# Shaping a minibinder against CheD

Our target is the probable chemoreceptor glutamine deamidase CheD from Fusobacteriota.

Here is its sequence: MTDTIKVGMADYKVGENPSKIITLGLGSCVGITIYDKGKKIGGMAHIMLPKNTNPEKRSLKFADVAIEEMIEELLKKGSRLSGLEAKIAGGSQMFAFSSSDEKKSIGYRNAVAVKQILKELKINLIAEDTGGKFGRTIELDLSTGELKIKTIGHGEKYI

And here is the starting minibinder: MPHMTKKEYKEMSKLTKYYEQNVDALERLSEKEMDEYMKKLNIFLEYLLWRQEEEEKKRKEKKQ

Computed backbone of the complex, before any changes:
Amino acid sequence: MTDTIKVGMADYKVGENPSKIITLGLGSCVGITIYDKGKKIGGMAHIMLPKNTNPEKRSLKFADVAIEEMIEELLKKGSRLSGLEAKIAGGSQMFAFSSSDEKKSIGYRNAVAVKQILKELKINLIAEDTGGKFGRTIELDLSTGELKIKTIGHGEKYI
Amino acid sequence: MPHMTKKEYKEMSKLTKYYEQNVDALERLSEKEMDEYMKKLNIFLEYLLWRQEEEEKKRKEKKQ
């Protein structure tokens, strides 16, 4: 039976083949998928902010917290770090009113933080679709590991 | 310092918490409403990140 697991903002979900995992509303937020193609299990996180700097206020809105917890759940399901592959999308510059420097934008900083965290954890980032100025919806197919990306006004692509 | 009034902060704090808890409500937004929401959210998150950085600076100053 195929179902679609929905991930809200500041949350993550883990699932297994043949499920799909979807998240919407990726403006400056970043969607992170981590997939074990051997076991066909994986997860998706929808983060809003880079790293948490206050250990007393941990929240899934932060990239480091969400990635760490999602990985821990996958390890408990039998995955090994060396078998995990990551893909990311989002981190766009959503300016209606006040934008001047793309590299200082929260979208850019989220994407950079996510990549840095994955590198520190030695998780192989194999694809990304970050930046730009348009929102995204993403869907992970746990049967294949493919990530479908719908960019508002610009159609679909797969990574 | 990102510009955000106290009223705007309270409104966005409640709205983001609502969408964190209600994915179906987020799904019901039109493309236009979603775009407007994402732009407001961007401003809010820039403010939150700025605040976190300022609080971190103060904590480091107190430890020295």
């Amino acid at each position: 039976m195929t179902d679609t697991i929905k991930v809200g903002m500041a949350d993550y979900k883990v699932g297994e083949n043949p499920s799909k995992i979807i998240t919407l509303g990726l403006g400056s937020c970043v969607g992170i998928t981590i997939y074990d193609k051997g076991k066909k299990i994986g997860g998706m996180a929808h983060i809003m902010l880079p790293k948490n700097t206050n250990p007393e206020k941990r929240s899934l809105k932060f990239a480091d917290v969400a990635i760490e917890e999602m990985i821990e759940e996958l390890l408990k399901k039998g995955s090994r770090l060396s078998g995990l592959e990551a893909k990311i999308a989002g981190g766009s510059q959503m300016f209606a009113f006040s934008s001047s420097d793309e590299k200082k934008s929260i979208g850019y900083r989220n994407a950079v933080a996510v990549k840095q965290i994955l590198k520190e954890l030695k998780i192989n980032l194999i694809a990304e679709d970050t930046g730009g100025k348009f929102g995204r919806t993403i869907e992970l197919d746990l049967s294949t590991g493919e990530l479908k990306i719908k960019t508002i006004g610009h159609g679909e692509k797969y990574i | 310092m990102p510009h955000m009034t106290k009223k705007e902060y309270k409104e966005m704090s409640k709205l983001t918490k609502y969408y964190e808890q209600n994915v179906d409500a987020l799904e019901r937004l039109s493309e236009k409403e979603m775009d407007e929401y994402m732009k407001k959210l961007n401003i809010f998150l820039e403010y939150l990140l700025w605040r976190q950085e300022e609080e971190e600076k103060k904590r480091k100053e107190k430890k020295q």

Every structure and binding outcome that follows is a computed prediction, not a laboratory measurement.

## Helix 3 and its neighbours

We begin with three binder swaps, Glu27Leu in helix 2 and Leu49Glu and Gln52Glu in helix 3. Once they are introduced, the predicted interaction weakens relative to the parent, our best design so far. In the parent, Glu27 forms a salt bridge with the target's Lys6, and binder Leu49 rests against the target's Pro50, Ile106 and Arg109. Giving up a charge pair and a hydrophobic contact could be costly, but the variant cannot be placed reliably. We keep the starting design.

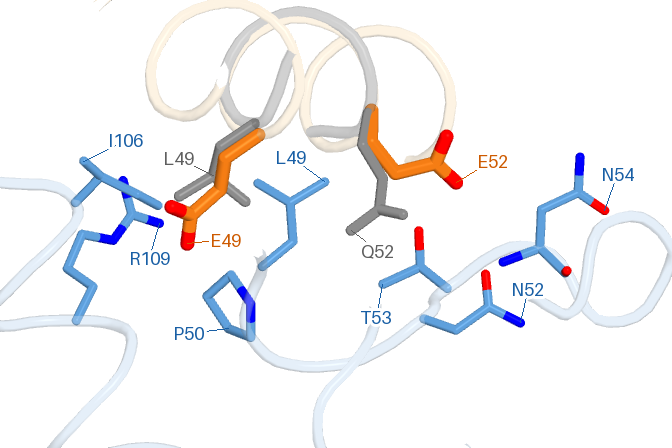
Leu49Glu and Gln52Glu are overlaid on the parent's pose, with old side chains gray, new ones orange, and target residues, including Pro50, Thr53 and Ile106, blue. Throughout, dashed lines are the polar contacts of just the one model drawn; only those that persist from model to model count as bonds in the text.

Next come Lys39His, Leu45Met and Gln52Tyr, all in helix 3. The predicted outcome is a loss of binding. The original side chains meet three patches of the target: Met94 and Phe95, Met48 and Leu49, and the region around Thr53. With no dependable model of the new complex, we cannot tell which patch suffers.

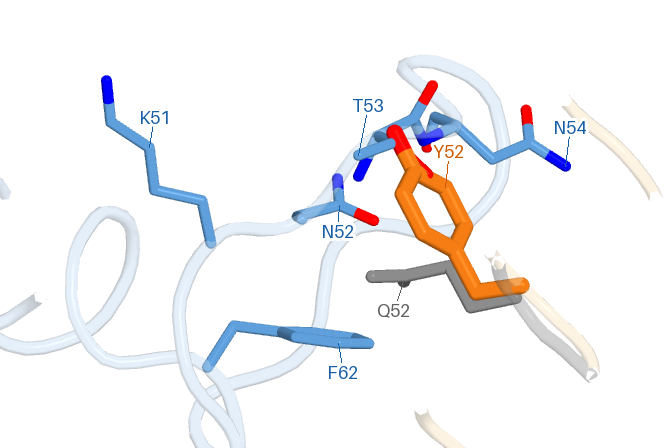
Gln52Tyr is laid onto the parent's pose beside the target's Lys51, Thr53 and Phe62.

Now take Val23Leu in helix 2, with Asp35Met and Asn42Gln in helix 3. There is reason to expect that they make binding much stronger. Leu23 keeps the target's Lys6 and adds Gly8. Met35 settles against the target's Met94 and Ile152, where aspartate only grazed Met94. Gln42, one carbon longer than asparagine, hydrogen-bonds to the target's backbone at Met94 and Phe95. Longer reach and a better hydrophobic match may both contribute, and all three swaps enter the new parent.

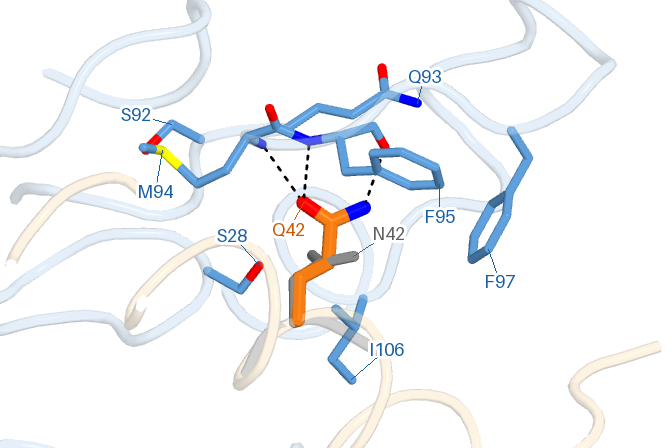
Asn42Gln appears beside the target's Gln93, Met94 and Phe95.

Round four pairs Tyr18Phe in helix 1 with Met38Lys in helix 3. Computed against the parent, the result is strongly negative for binding. Tyr18 has no lasting target contact, whereas Met38 lies over the target's Gly25, Gly27, Met94 and Gly135. Those residues offer lysine no countercharge, a plausible explanation, although the variant's position is uncertain.

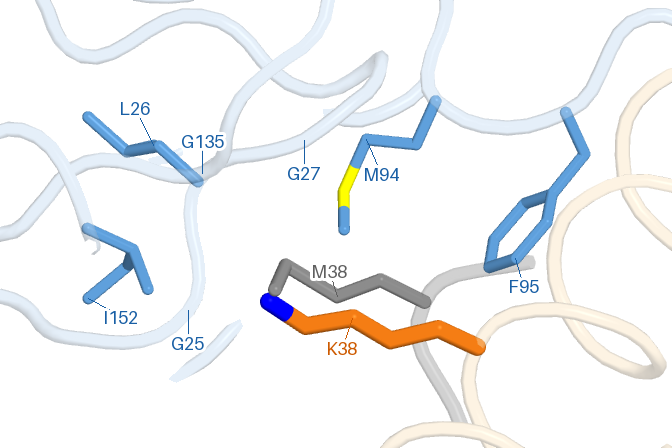
Met38Lys is shown with the target's Gly25, Gly27, Met94 and Gly135.

Under Leu45Ile, Glu46Trp and Leu49Phe, further along helix 3, predicted binding is worse. Trp46 reaches the target's Phe97 and Ser105, and Phe49 keeps the old leucine's partners. Elsewhere, though, the binder gives up contacts with the target's Met9, Leu24 and Ile152. Perhaps the added bulk shifts the whole binder, so that local gains cost contact farther away.

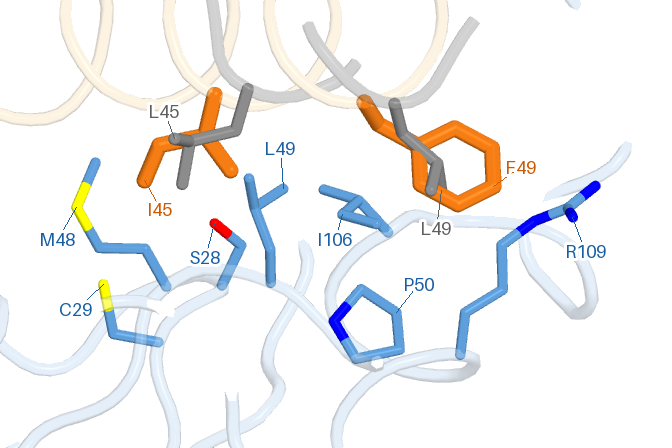
Leu49Phe and Leu45Ile appear with the target's Met48, Leu49, Pro50 and Ile106.

We turn to Asp24Thr, Met35Asn and Glu46Pro. Predicted affinity worsens sharply, and no reliable bound arrangement emerges. Asp24 in helix 2 hardly meets the target, so suspicion falls on helix 3. There, asparagine replaces a hydrophobic partner of the target's Met94 and Ile152, while proline may distort the helix opposite the target's Ile106.

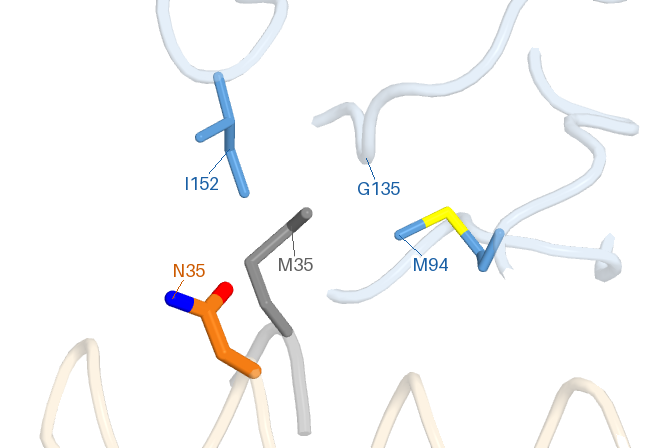
Met35Asn is laid onto the parent's pose near the target's Met94, Gly135 and Ile152.

## Around the target's Met9, Thr53 and Met94

Round seven brings Leu26Phe in helix 2, with Tyr37Phe and Gln52Glu in helix 3. Once they are in place, the modelled interaction strengthens. The ring of Phe26 covers the target's Met9 and Gly25 as well as Leu24, and Phe37 stays against that same methionine. Glu52 keeps a hydrogen bond to the target's Thr53 and trades a backbone bond at Lys51 for one at Asn54. All three carry forward. Notice that Gln52Glu also belongs to the losing first round, so a group's result is no verdict on each member.

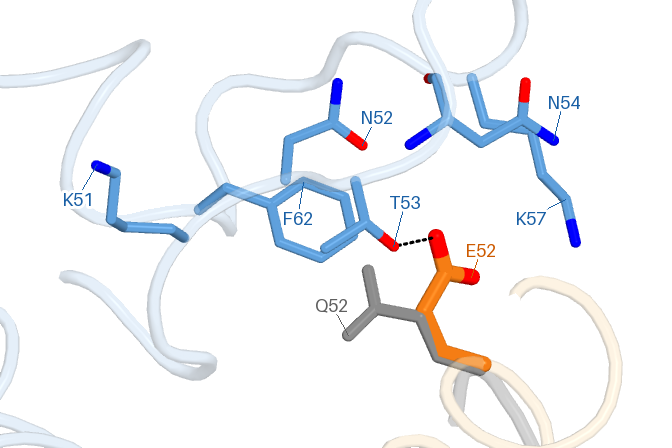
Gln52Glu is shown beside the target's Lys51, Thr53 and Asn54.

For Phe37Gly, Gln42Met and Arg59Asn, the computed outcome is a large loss of binding. We have no trustworthy new structure, so we reason from the parent. Glycine removes the ring lying against the target's Met9, methionine lacks the amide that bonds to the target's Met94 and Phe95, and asparagine may be too short to reach the target's Thr53.

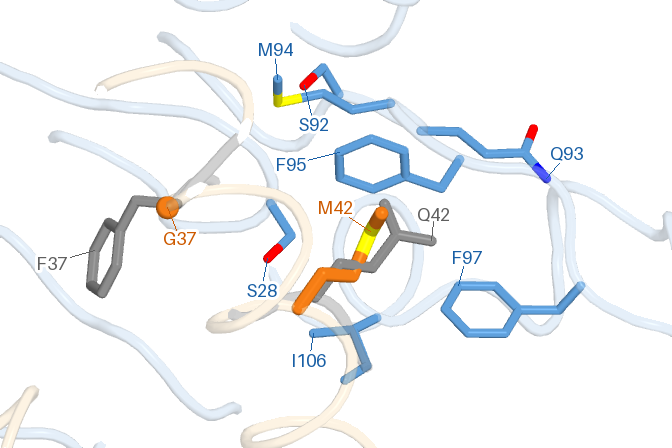
Gln42Met and Phe37Gly are shown, with target residues including Gln93, Met94 and Phe95.

What about Met35Ala, Lys39Leu and Glu52Trp? We have reason to expect far weaker binding. In the parent, Met35 and Lys39 both touch the target's Met94, while Glu52 hydrogen-bonds to its Thr53 and Asn54. Less packing at the first site or a bulky ring at the second could be responsible, but the variant's placement is too uncertain to say.

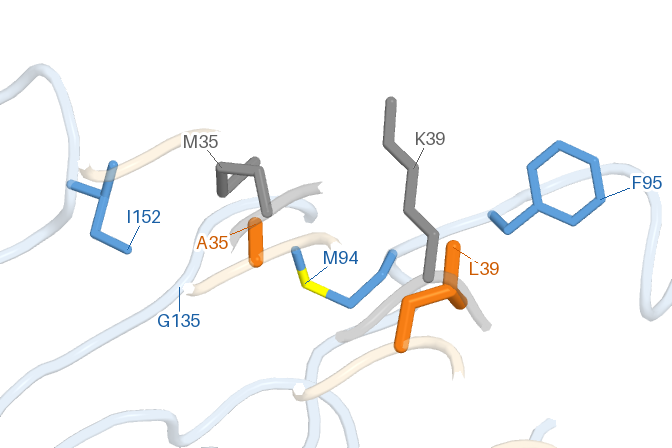
Lys39Leu and Met35Ala are overlaid on the parent's pose near the target's Met94, Phe95 and Ile152.

Now we compare Leu23Ile and Glu56Ala with the parent, and the computed result is essentially flat for binding. Ile23 lies along the target's Lys6, Val7 and Gly8, while Ala56 only brushes the target's Thr53, and binder Met35 loses its packing. The gains and losses may cancel. The parent stays.

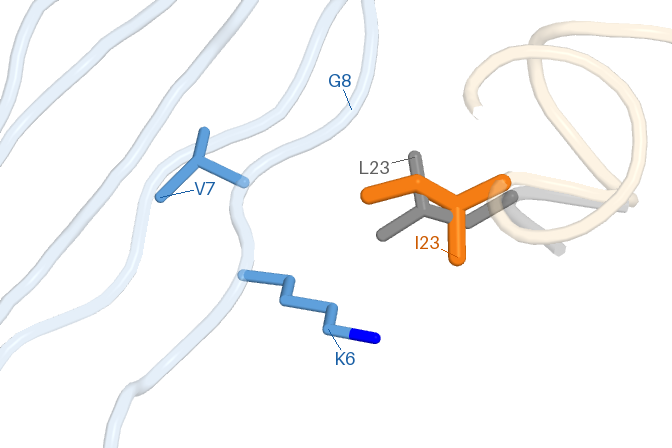
Leu23Ile appears against the target's Lys6, Val7 and Gly8.

Under Tyr19Leu and Gln42Tyr, binding is predicted to be worse. Position 19, in helix 1, only skims the target's Met9 with either side chain. Tyr42, however, contacts the target's Ile106 and gives up glutamine's hydrogen bonds to Met94, Phe95 and Ser98 in the target's loop. That exchange looks the likelier cause.

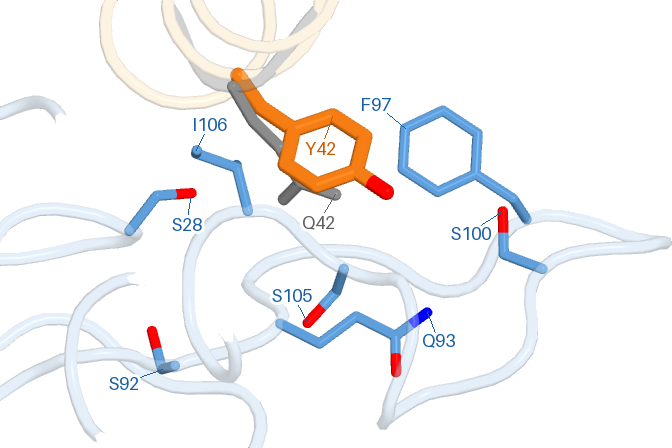
Gln42Tyr is shown with the target's Gln93, Phe97 and Ile106.

Toward the end of helix 3, we have Leu48Val, Glu52Thr and Arg59His. Modelled affinity falls steeply. Val48 no longer holds contact with the target's Leu49, and Thr52 and His59 lose the hydrogen bonds around the target's Thr53. All three replacements are shorter, which suggests that this stretch needs reach.

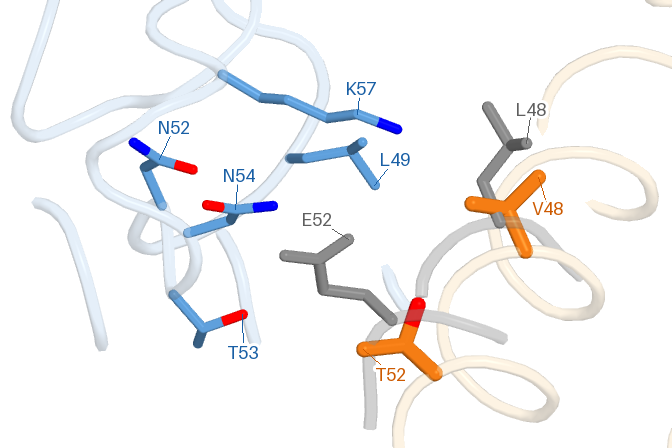
Glu52Thr and Leu48Val appear with the target's Leu49, Thr53 and Asn54.

## The middle of the interface and its flanks

Once Met38Ile, Trp50Tyr and Glu56Ala are introduced, the predicted interaction persists much as before. Ile38 still offers a hydrophobic surface to the target's Gly25 and Met94, exchanging Gly135 for Gly27. Binder position 50 makes no lasting contact either way, and Ala56 again loosens contact with the target's Thr53 at no evident net cost. We retain the parent.

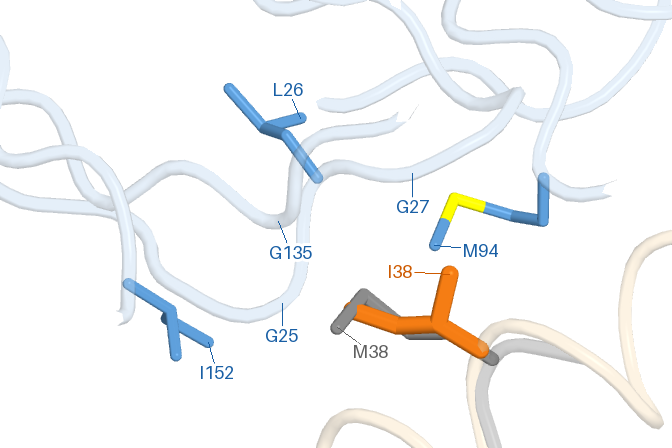
Met38Ile is shown among the target's Gly25, Gly27, Met94 and Gly135.

The expected outcome of Leu23Val, Lys39Ser and Leu45Val is a heavy loss of binding. Val23 still touches the target's Lys6, but Ser39 trades the target's Met94 for Phe95, and Val45 loses the target's Leu49. Binder Glu31 and Met35 also leave the target's Ile152. A few contacts form elsewhere, yet trimming three side chains seems to loosen the fit.

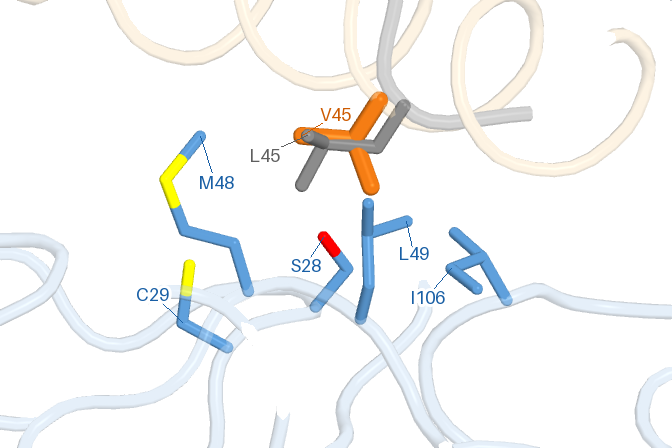
Leu45Val appears beside the target's Met48, Leu49 and Ile106.

Consider Phe26Tyr, Leu45Phe and Glu55Gly. There is reason to expect that they make binding much weaker. They add a hydroxyl near the target's Met9 and Leu24, put a ring where leucine fits among its Met48, Leu49 and Ile106, and remove a salt bridge to its Lys57. Any of these could hurt, and the model finds no convincing complex to help us choose.

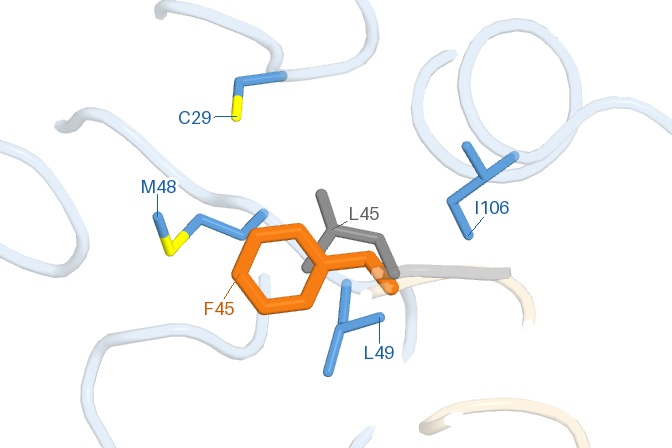
Leu45Phe is shown with the target's Cys29, Met48, Leu49 and Ile106.

When Thr16Tyr, Glu27Val and Glu52Gln are computed against the parent, binding comes out about level. Tyr16, in helix 1, reaches the target's Met9 and Met48, which threonine scarcely touched. Val27 forfeits the salt bridge to the target's Lys6, and Gln52 returns to the target's Lys51 backbone. New packing may offset the lost charge pair, and none of these swaps is kept.

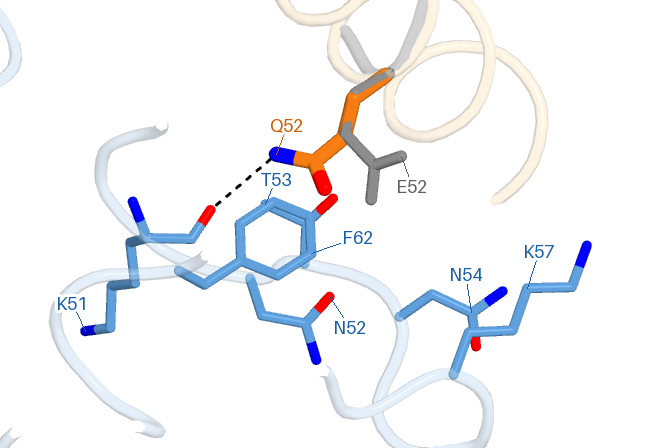
Glu52Gln appears beside the target's Lys51, Thr53 and Phe62.

Under Pro2Val and Met38Leu, predicted binding is better. Position 2, in the binder's opening loop, has no stable target contact before or after. Leu38 lies against the target's Gly25, Gly27 and Met94, leaving Gly135, and binder Met35 gains the target's Phe134. Leucine's shape may suit this surface, but isoleucine meets the same three residues in a round with no gain, so the contacts do not fully explain the result. Both swaps join the parent.

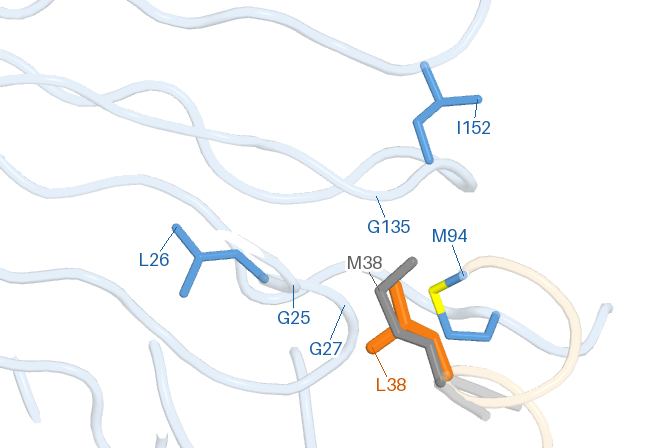
Met38Leu is shown with the target's Gly25, Gly27 and Met94.

We come to Glu31Lys and Gln42Leu in helix 3. Expected affinity worsens greatly. Lys31 touches the target's Ile152 as glutamate did. Leu42 still rests against the target's Met94 and Phe95 but cannot hydrogen-bond to their backbone. This again points to glutamine's amide, although the charge reversal may contribute. The parent stands.

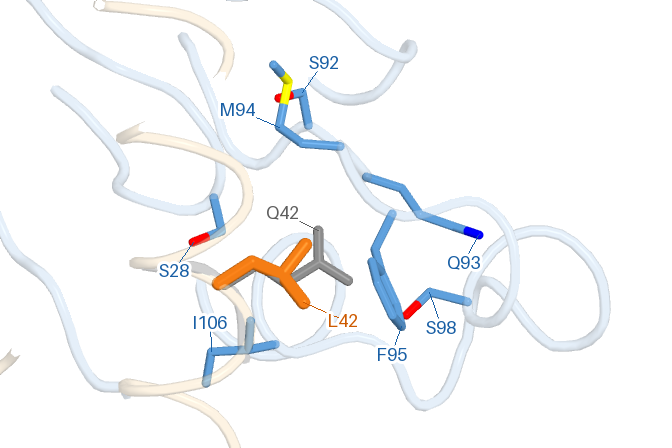
Gln42Leu appears beside the target's Gln93, Met94 and Phe95.

## The whole interface

The best design comes from round seventeen and is predicted to bind far better than the start, with a confidently modelled interface. It carries Pro2Val, Val23Leu, Leu26Phe, Asp35Met, Tyr37Phe, Met38Leu, Asn42Gln and Gln52Glu.

Here is its sequence: MVHMTKKEYKEMSKLTKYYEQNLDAFERLSEKEMMEFLKKLQIFLEYLLWREEEEEKKRKEKKQ

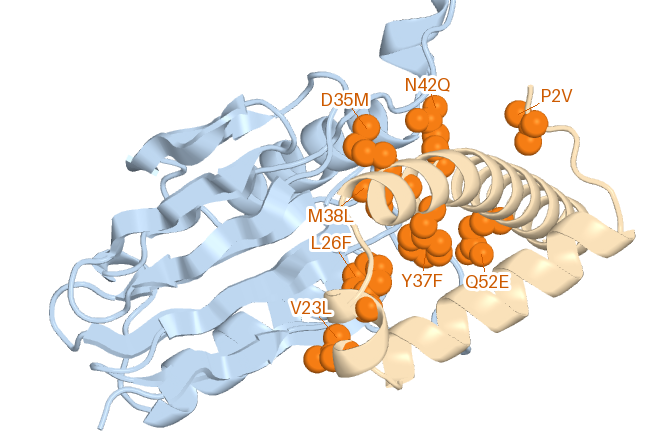
The final complex shows the target in pale blue and the binder in pale orange, with side chains that differ from the start as orange spheres.

So what does CheD want from a binder? Every round changes several residues, so our answer is an inference. The predictions favor a hydrophobic face: Leu23 along the target's Lys6 to Gly8, Phe26 and Phe37 against its Met9, Met35 between its Met94 and Ile152, and Leu38 over its Gly25 and Gly27. Leucines at binder positions 45 and 49 extend that face to the target's Ile106.

They also favor well-placed polar groups, most clearly Gln42, whose amide reaches the target's backbone at Met94 and Phe95. Glutamate or glutamine at binder position 52, together with Arg59, suits the target's Thr53 loop, while binder Glu56 appears dispensable.

On this evidence, we should avoid a charge at binder position 38, small or polar residues at 35, aromatic rings at 52, replacements for Gln42 or Leu45, proline or glycine within helix 3, and shortening several contacting side chains at once.